# Mutating a minibinder against aldehyde-activating protein

The target is the aldehyde-activating protein from Hydrogenophaga.

Target sequence: MKSFTGGCLCGAIRYEITAEAGPSRICWCRDCQKISSNGTVNVIFPSDAIQITGAPGQHEKTADSGNTVTRRFCPSCGSQLFSDSSGRPGLTVVRVGTLDEPSAVRPTTNIWVASAPSWACVDPSLEQFEGAPVVAPQPKT

Starting binder sequence: QPVSESTHAHMQYVLEDALTRLANAAAKGGDPEEIRRQREEILAALELLPQDMREFVKKRFYN

The predicted pose of the binder on its target:
Amino acid sequence: MKSFTGGCLCGAIRYEITAEAGPSRICWCRDCQKISSNGTVNVIFPSDAIQITGAPGQHEKTADSGNTVTRRFCPSCGSQLFSDSSGRPGLTVVRVGTLDEPSAVRPTTNIWVASAPSWACVDPSLEQFEGAPVVAPQPKT
Amino acid sequence: QPVSESTHAHMQYVLEDALTRLANAAAKGGDPEEIRRQREEILAALELLPQDMREFVKKRFYN
């Protein structure tokens, strides 16, 4: 049984997650840079496995894809906690830095690296995508 | 029925990520035996998804 816990800087928002962690990626899109002042380290979970105590604020933005992205944060201390996209129903992205044990997940991929500032340290041993992850062509058989 | 829609979406997303990473490893000349073995594990795990999700993943990555 897998369990994760975390919360905001001030403790007003706490969460528990009873699920296996999904992919963890570092996103360098400009929106992620505005929320983290760096790449944002994210991990995905099933939305219904996340139990939240407290009352997060939220902000919605329509992405270039047409998807609505909702970001949830602590209105008391400002900590960014979650995001949801209408393009991924039933899934919630959690900010790895808000986990009580951030080392419990390991990012495998950097995405949107075309937008990364020149000083960004993007680990060359990890997979990188200039934008969203893309799949190499598959054989037809 | 113990498996929720969120759990199925998560399983699908995890399997799609695994297929993406495996396809990119194959394009870079990764070990063919290991790639075949991992592909077979992913295909077996796809059988745990509802049929419409299974078909969606297969169409995206195999057609």

All structures and binding effects here are computed, not measured.

## 1. S6Y

The predicted effect of S6Y on affinity is strongly detrimental. In the starting binder, Ser6 of helix 1 rests against the target's Asp48 and Gly90 and hydrogen-bonds to the Gly90 backbone. The mutant cannot be placed reliably on the target, perhaps because the long tyrosine side chain does not fit here. The starting design remains the running best.

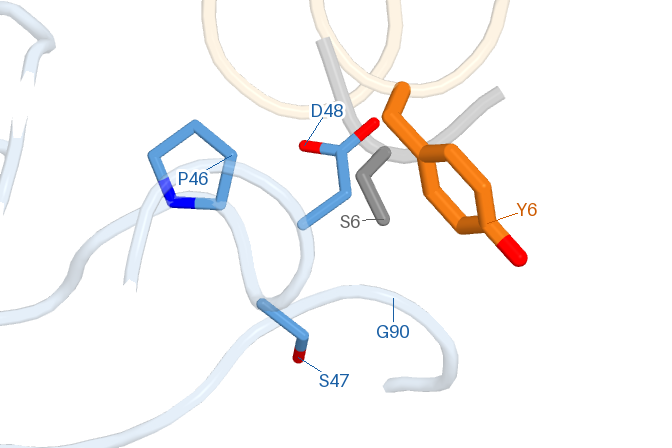
S6Y, with the old side chain in gray, the new one in orange, and the target's Pro46, Ser47, Asp48 and Gly90 in blue. These views use one predicted model apiece and draw its polar contacts as dashes; the text goes by what most predictions agree on, which may be fewer bonds.

## 2. N24Q

Against this target, N24Q has essentially no predicted effect. Binder Asn24, in helix 1, hydrogen-bonds to the target's Glu127 and to the backbone of Val134 and Ala136. Glutamine, one methylene longer, gives up those bonds but still touches Glu127 and reaches target Phe129. The added packing may offset the loss. The mutation is not kept.

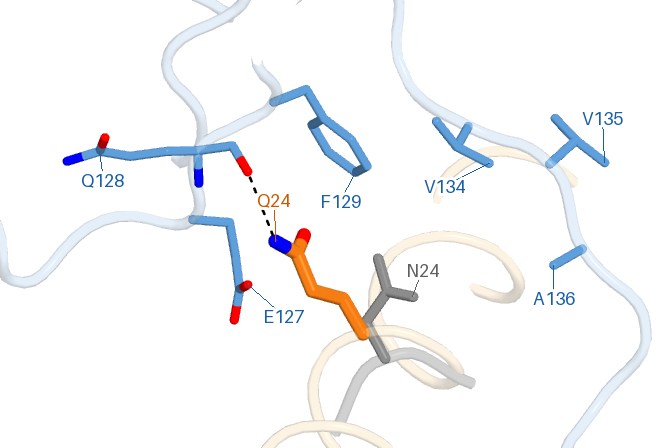
N24Q beside the target's Glu127, Phe129, Val134 and Ala136.

## 3. Y13W

The binder with Y13W is predicted to be a far weaker hit than the running best. Its Tyr13, midway along helix 1, lies against the target's Pro23, Arg25, Ile44, Arg88 and Leu91 and hydrogen-bonds to Arg25. With tryptophan, no dependable complex emerges. The indole is wider and lacks the hydroxyl, so it probably matches neither the shape nor the polar partner. Tyr13 stays.

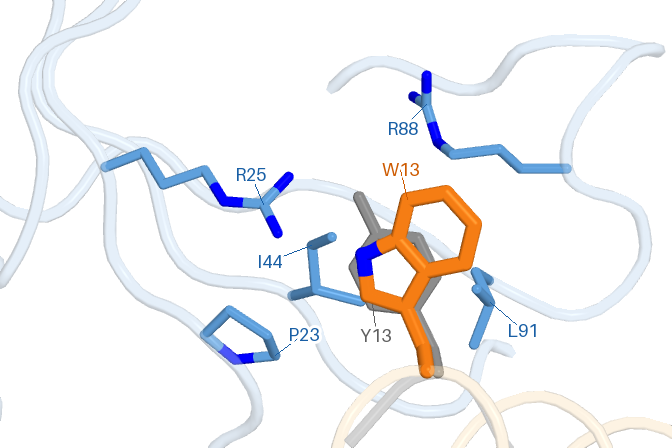
Y13W among the target's Pro23, Arg25, Ile44, Arg88 and Leu91.

## 4. S6D, T20L

The mutant with S6D and T20L is expected to bind worse than the running best. Both sites are in helix 1, where Ser6 meets the target's Asp48 and Gly90 and Thr20 meets its Val135. The mutant's position on the target is uncertain. The new aspartate could repel Asp48, or the leucine could crowd Val135, but the two effects cannot be separated. Neither mutation is kept.

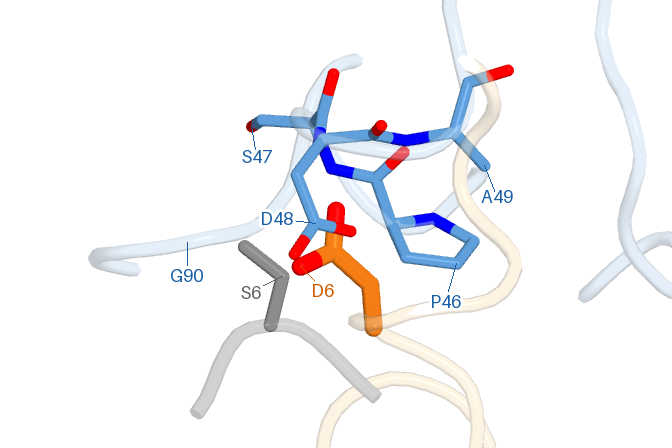
S6D laid onto the earlier design's pose, near the target's Pro46, Asp48 and Gly90.

## 5. S6N, A9Y, Y13V, T20V

After S6N, A9Y, Y13V and T20V, the computed affinity is far lower. These replace four contact residues of helix 1, including Ala9, whose methyl group touches target Leu91, and no trustworthy binding mode remains. Losing the aromatic ring at binder position 13 and adding one at position 9 are both plausible causes, though no single mutation can be blamed. All four are dropped.

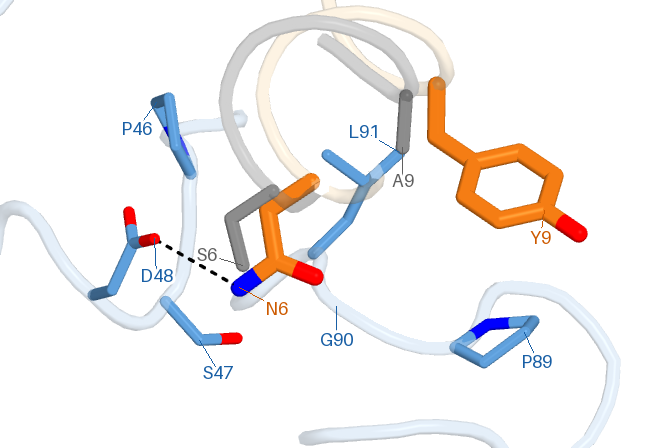
S6N and A9Y near the target's Pro46, Asp48, Gly90 and Leu91.

## 6. R60Y

The modelled effect of R60Y on affinity is detrimental. Binder Arg60, in helix 3, only grazes target Val135, yet the tyrosine mutant has no well-defined position on the target. So slight a contact does not explain the result. Arg60 is retained.

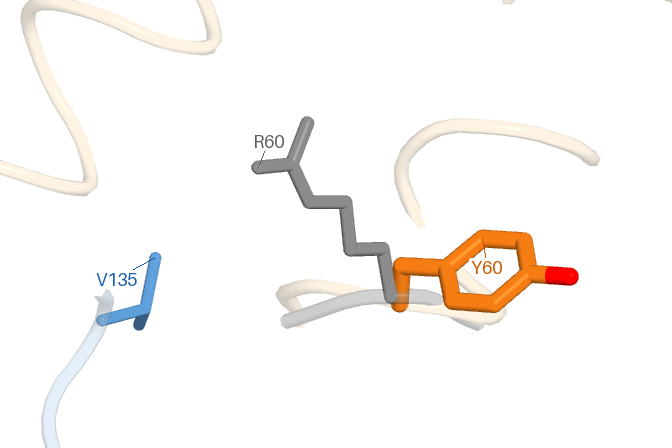
R60Y laid onto the earlier design's pose, with the target's Val135.

## 7. Y62F

Y62F is predicted to be favorable for binding the target. The residue sits in a loop at the binder's C-terminal end and makes no lasting target contact as either tyrosine or phenylalanine. The mutation removes a hydroxyl and keeps the ring, but the contacts do not show why that helps. This mutant becomes the running best.

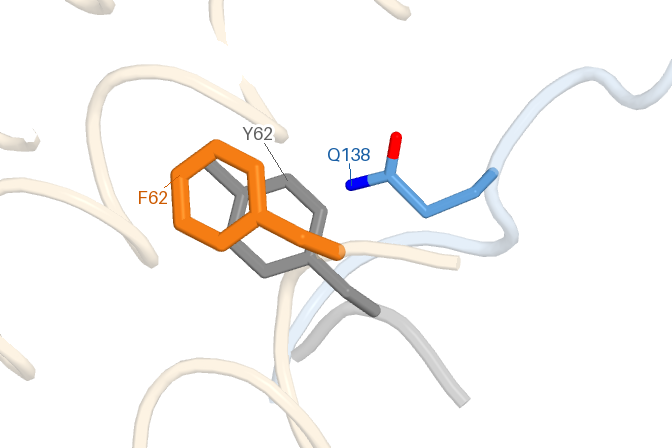
Y62F with the target's Gln138.

## 8. S6P, A9E

With S6P and A9E, the binder is modelled as a far weaker hit than the running best. Its Ser6 and Ala9 normally meet the target around Asp48, Gly90 and Leu91, whereas the mutant finds no convincing placement. Proline cannot donate a hydrogen bond, and glutamate brings bulk and charge next to a leucine, so either could be responsible. Both are discarded.

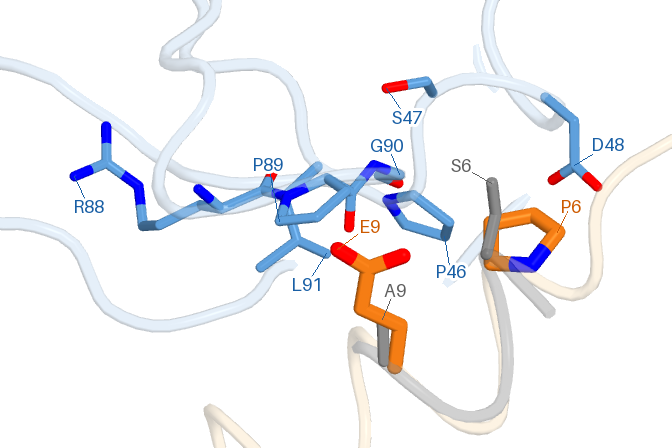
S6P and A9E laid onto the earlier design's pose, near the target's Asp48, Arg88, Gly90 and Leu91.

## 9. T20A, E47K

The mutant with T20A and E47K is expected to bind better than the running best. Where binder Thr20 leans on target Val135, the smaller alanine lightly brushes Phe129, Pro133, Val134 and Val135. Binder position 47, in helix 2, has no stable target contact before or after.

Other binder contacts shift too. Leu19 takes over from Phe61 against target Val135, Phe62 reaches target Glu20, and Arg21 regains the starting design's salt bridge to target Glu127 as Asn24 loses its hydrogen bond to that residue. Alanine may let helix 1 settle differently on this nonpolar patch, although the charge reversal could also contribute. Both mutations join Y62F in the running best.

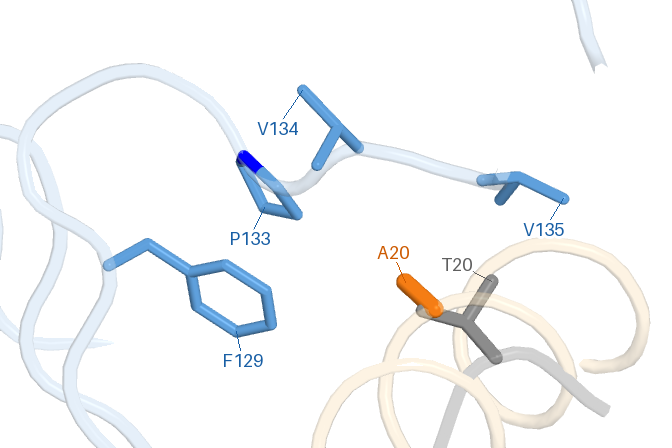
T20A facing the target's Phe129, Pro133, Val134 and Val135.

## 10. E5S, A20L, K47E, D52E

After E5S, A20L, K47E and D52E, the predicted affinity is much lower. Of the four binder sites, only position 20 touches the target steadily, with leucine pressing on the Phe129, Pro133, Val134 and Val135 that alanine merely brushes.

Binder His10 moves its hydrogen bond from the backbone of target Gly22 to that of Glu20. Binder Phe61 again replaces Leu19 on target Val135, and binder Asn24 recovers its bond to target Glu127. The leucine may be wedging the helix out of place, but the other mutations cannot be ruled out. None is carried forward.

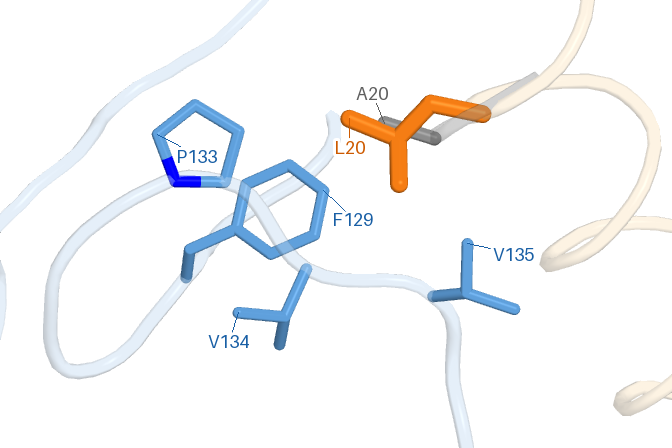
A20L facing the target's Phe129, Pro133, Val134 and Val135.

## 11. A9G

The computed effect of A9G on affinity is severely detrimental. Glycine removes the binder methyl group that touches target Leu91, and the complex can no longer be modelled with confidence. It also favors helices much less than alanine does, so the cost may come from both lost packing and a looser helix 1. Ala9 stays.

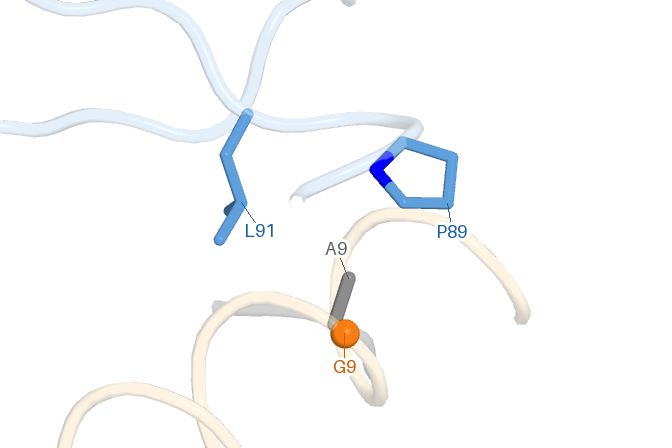
A9G next to the target's Pro89 and Leu91.

## 12. A9L

A9L is predicted to be highly unfavorable for binding the target. Leucine might seem a natural partner for target Leu91, but the alanine contact gives way to an unresolved binding mode. Since leucine suits helices well, crowding is the likelier cause. Together with A9G, this suggests that the site needs a methyl group and has room for little more. The running best is unchanged.

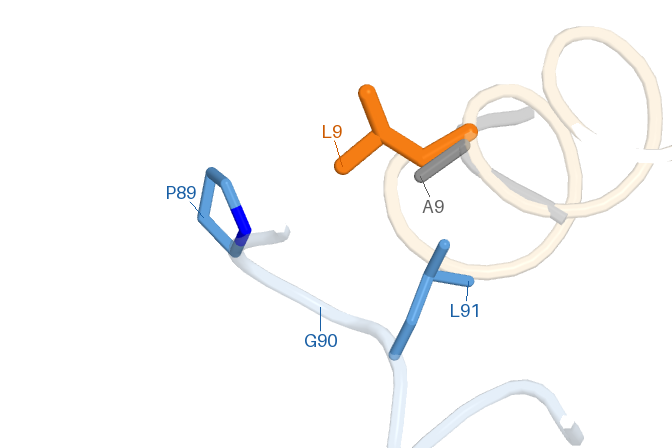
A9L next to the target's Pro89, Gly90 and Leu91.

## 13. S6N, A20M, R39D, F62L

The binder with S6N, A20M, R39D and F62L is a far weaker predicted hit than the running best. Beforehand, its Ser6 touches target Pro46, Asp48 and Gly90, its Ala20 skims the patch around target Pro133, and its Phe62 rests on target Glu20. Its Arg39, in helix 2, just reaches target Ala136 and Pro137. The mutant has no reliable placement, so the loss cannot be traced to any one of these contacts. The set is dropped.

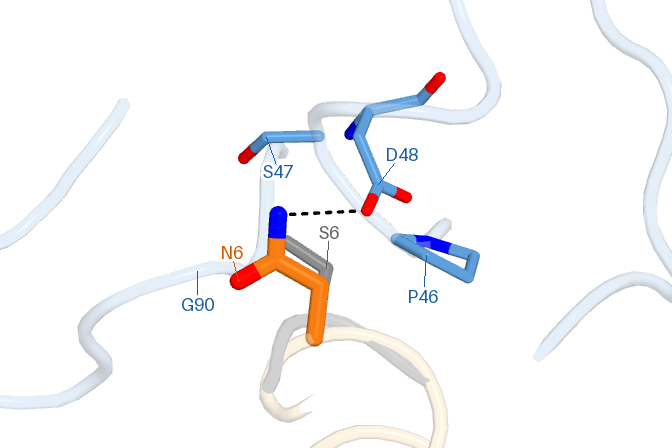
S6N near the target's Pro46, Ser47, Asp48 and Gly90.

## 14. S6H

The S6H mutant is expected to bind about as well as the running best. Histidine keeps serine's contacts with the target's Pro46, Asp48 and Gly90, and hydrogen-bonds to the backbone of Asp48 instead of Gly90. The site can therefore accept a ring, and histidine may differ from tyrosine in being short enough to fit while supplying a replacement bond. With no clear gain, Ser6 is retained.

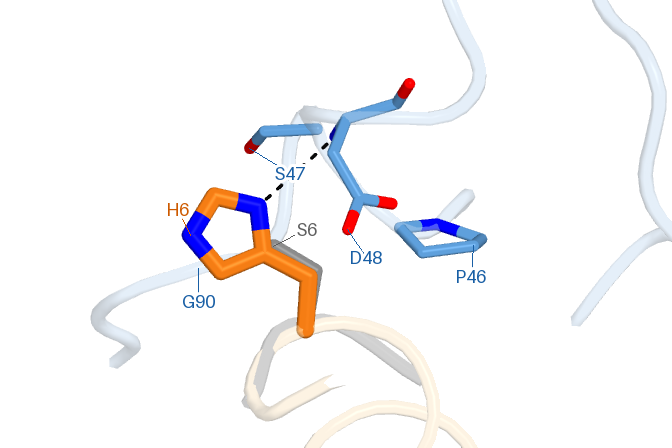
S6H near the target's Pro46, Ser47, Asp48 and Gly90.

## 15. F62L

After F62L, the modelled affinity is far lower. Binder Phe62 lies against target Glu20, whereas leucine holds no persistent contact. Binder Ala23 replaces Leu19 on target Val135, and binder Glu16 gains a salt bridge to target Arg88, evidently without making up the loss. The flat ring may offer reach and packing surface that leucine lacks. Phe62 stays.

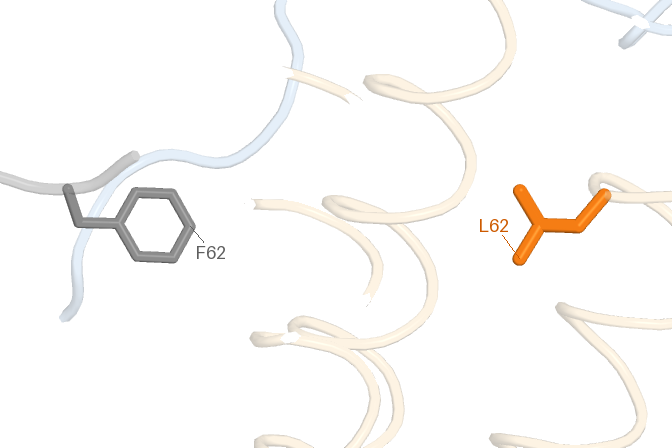
F62L with the old binder laid onto the new pose and no target residue close enough to draw.

## 16. E5S, M11L, A18G, L49D

The predicted effect of E5S, M11L, A18G and L49D on affinity is beneficial. The first three lie in the binder's helix 1 and the fourth in a loop, and none is in steady contact with the target before or after. The contacts thus offer no explanation, and no single mutation can take the credit. All four enter the running best.

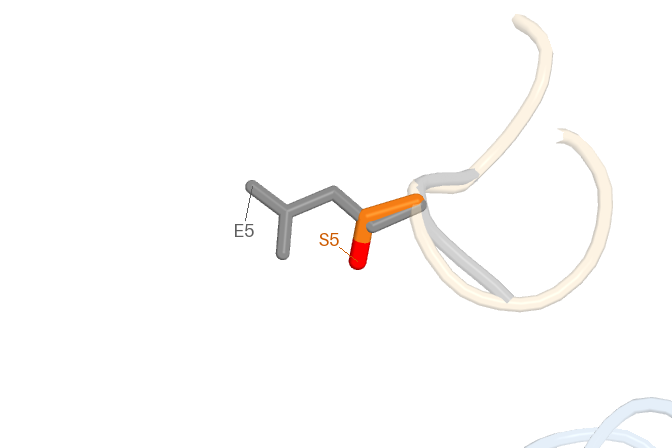
E5S, with no target residue close enough to draw.

## 17. V14Y, A23R

Together, V14Y and A23R are computed to be strongly unfavorable for binding. Both enlarge helix 1 residues that only graze the target. The tyrosine now sits against target Gly22 and Pro23, while the arginine touches target Val134 and hydrogen-bonds to the backbone of Val134 and Val135. These added contacts do not account for the loss, though fitting larger side chains here may carry a cost in strain or desolvation. Neither is kept.

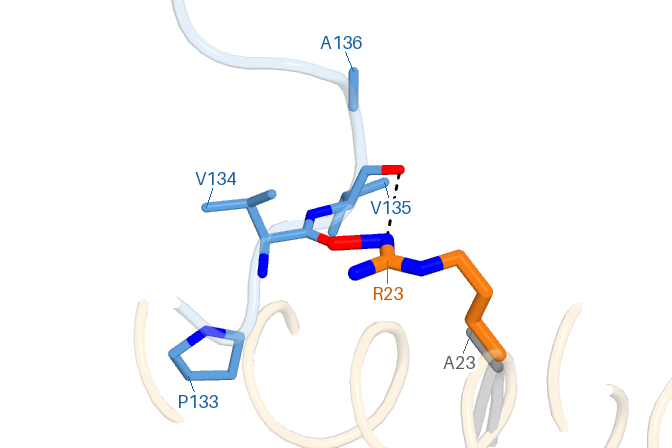
A23R beside the target's Pro133, Val134, Val135 and Ala136.

## 18. A9D

The binder with A9D is predicted to be a weaker hit than the running best. Aspartate still touches target Leu91, while nearby binder Ser6 leaves target Pro46 and gains hydrogen bonds to the backbone of Ser47 and Asp48. A carboxylate is probably a poorer partner for the nonpolar leucine than a methyl group is. Ala9 is retained.

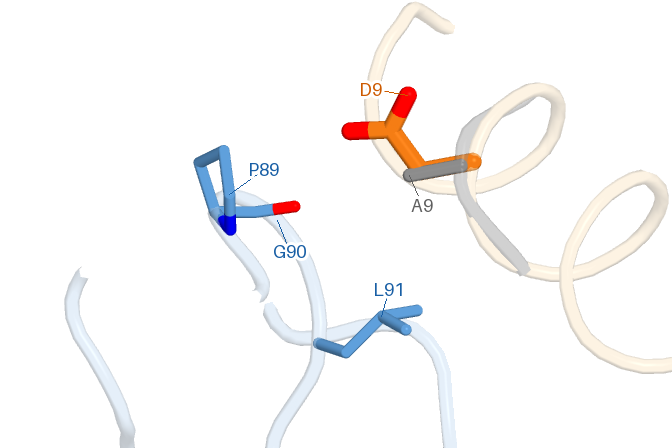
A9D next to the target's Pro89, Gly90 and Leu91.

## The resulting design

The overall best is mutant 16, which carries E5S, M11L, A18G, T20A, E47K, L49D and Y62F. It is predicted to bind far better than the starting design, and its interface is modelled with confidence.

Final binder sequence: QPVSSSTHAHLQYVLEDGLARLANAAAKGGDPEEIRRQREEILAALKLDPQDMREFVKKRFFN

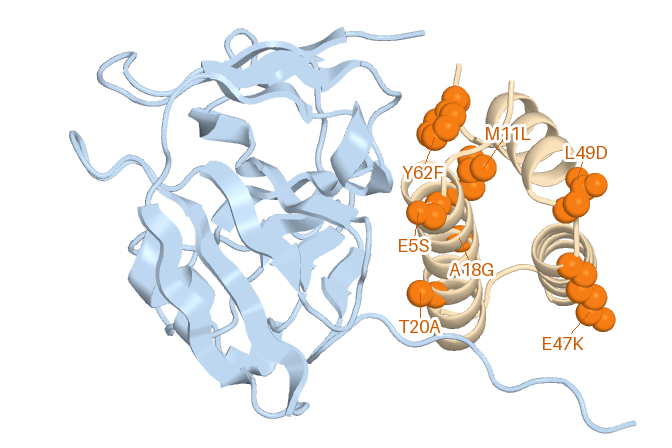
The final complex, with the target in pale blue, the binder in pale orange, and side chains that differ from the start as orange spheres.

## What this target wants from a binder

The predictions favor an interface carried mainly by helix 1. At its center, binder Tyr13 combines broad packing with a hydrogen bond to target Arg25, which also forms a salt bridge with binder Asp17. Binder His10 bonds to the backbone of target Gly22 and Ile44, binder Ser4 bonds to target Asp48, and binder Arg21 pairs with target Glu127. Of these, only Tyr13 is tested by mutation.

Near the target's Gly90 and Leu91, the predictions favor alanine at binder position 9 and a hydrogen-bond donor of modest size, serine or histidine, at position 6. The target's nonpolar patch of Phe129 and Pro133 to Val135 is met by binder Leu19, Ala20 and either amide side chain at position 24, although the case for a small residue at position 20 rests on combined mutations. Beyond the helix, phenylalanine is preferred at binder position 62, against target Glu20.

On the binder, the predictions argue against tyrosine at positions 6 and 60, glycine, leucine or aspartate at 9, tryptophan at 13, leucine at 62, and bulky side chains at 14 and 23 together. Extra contacts alone are a poor guide to predicted affinity for this target.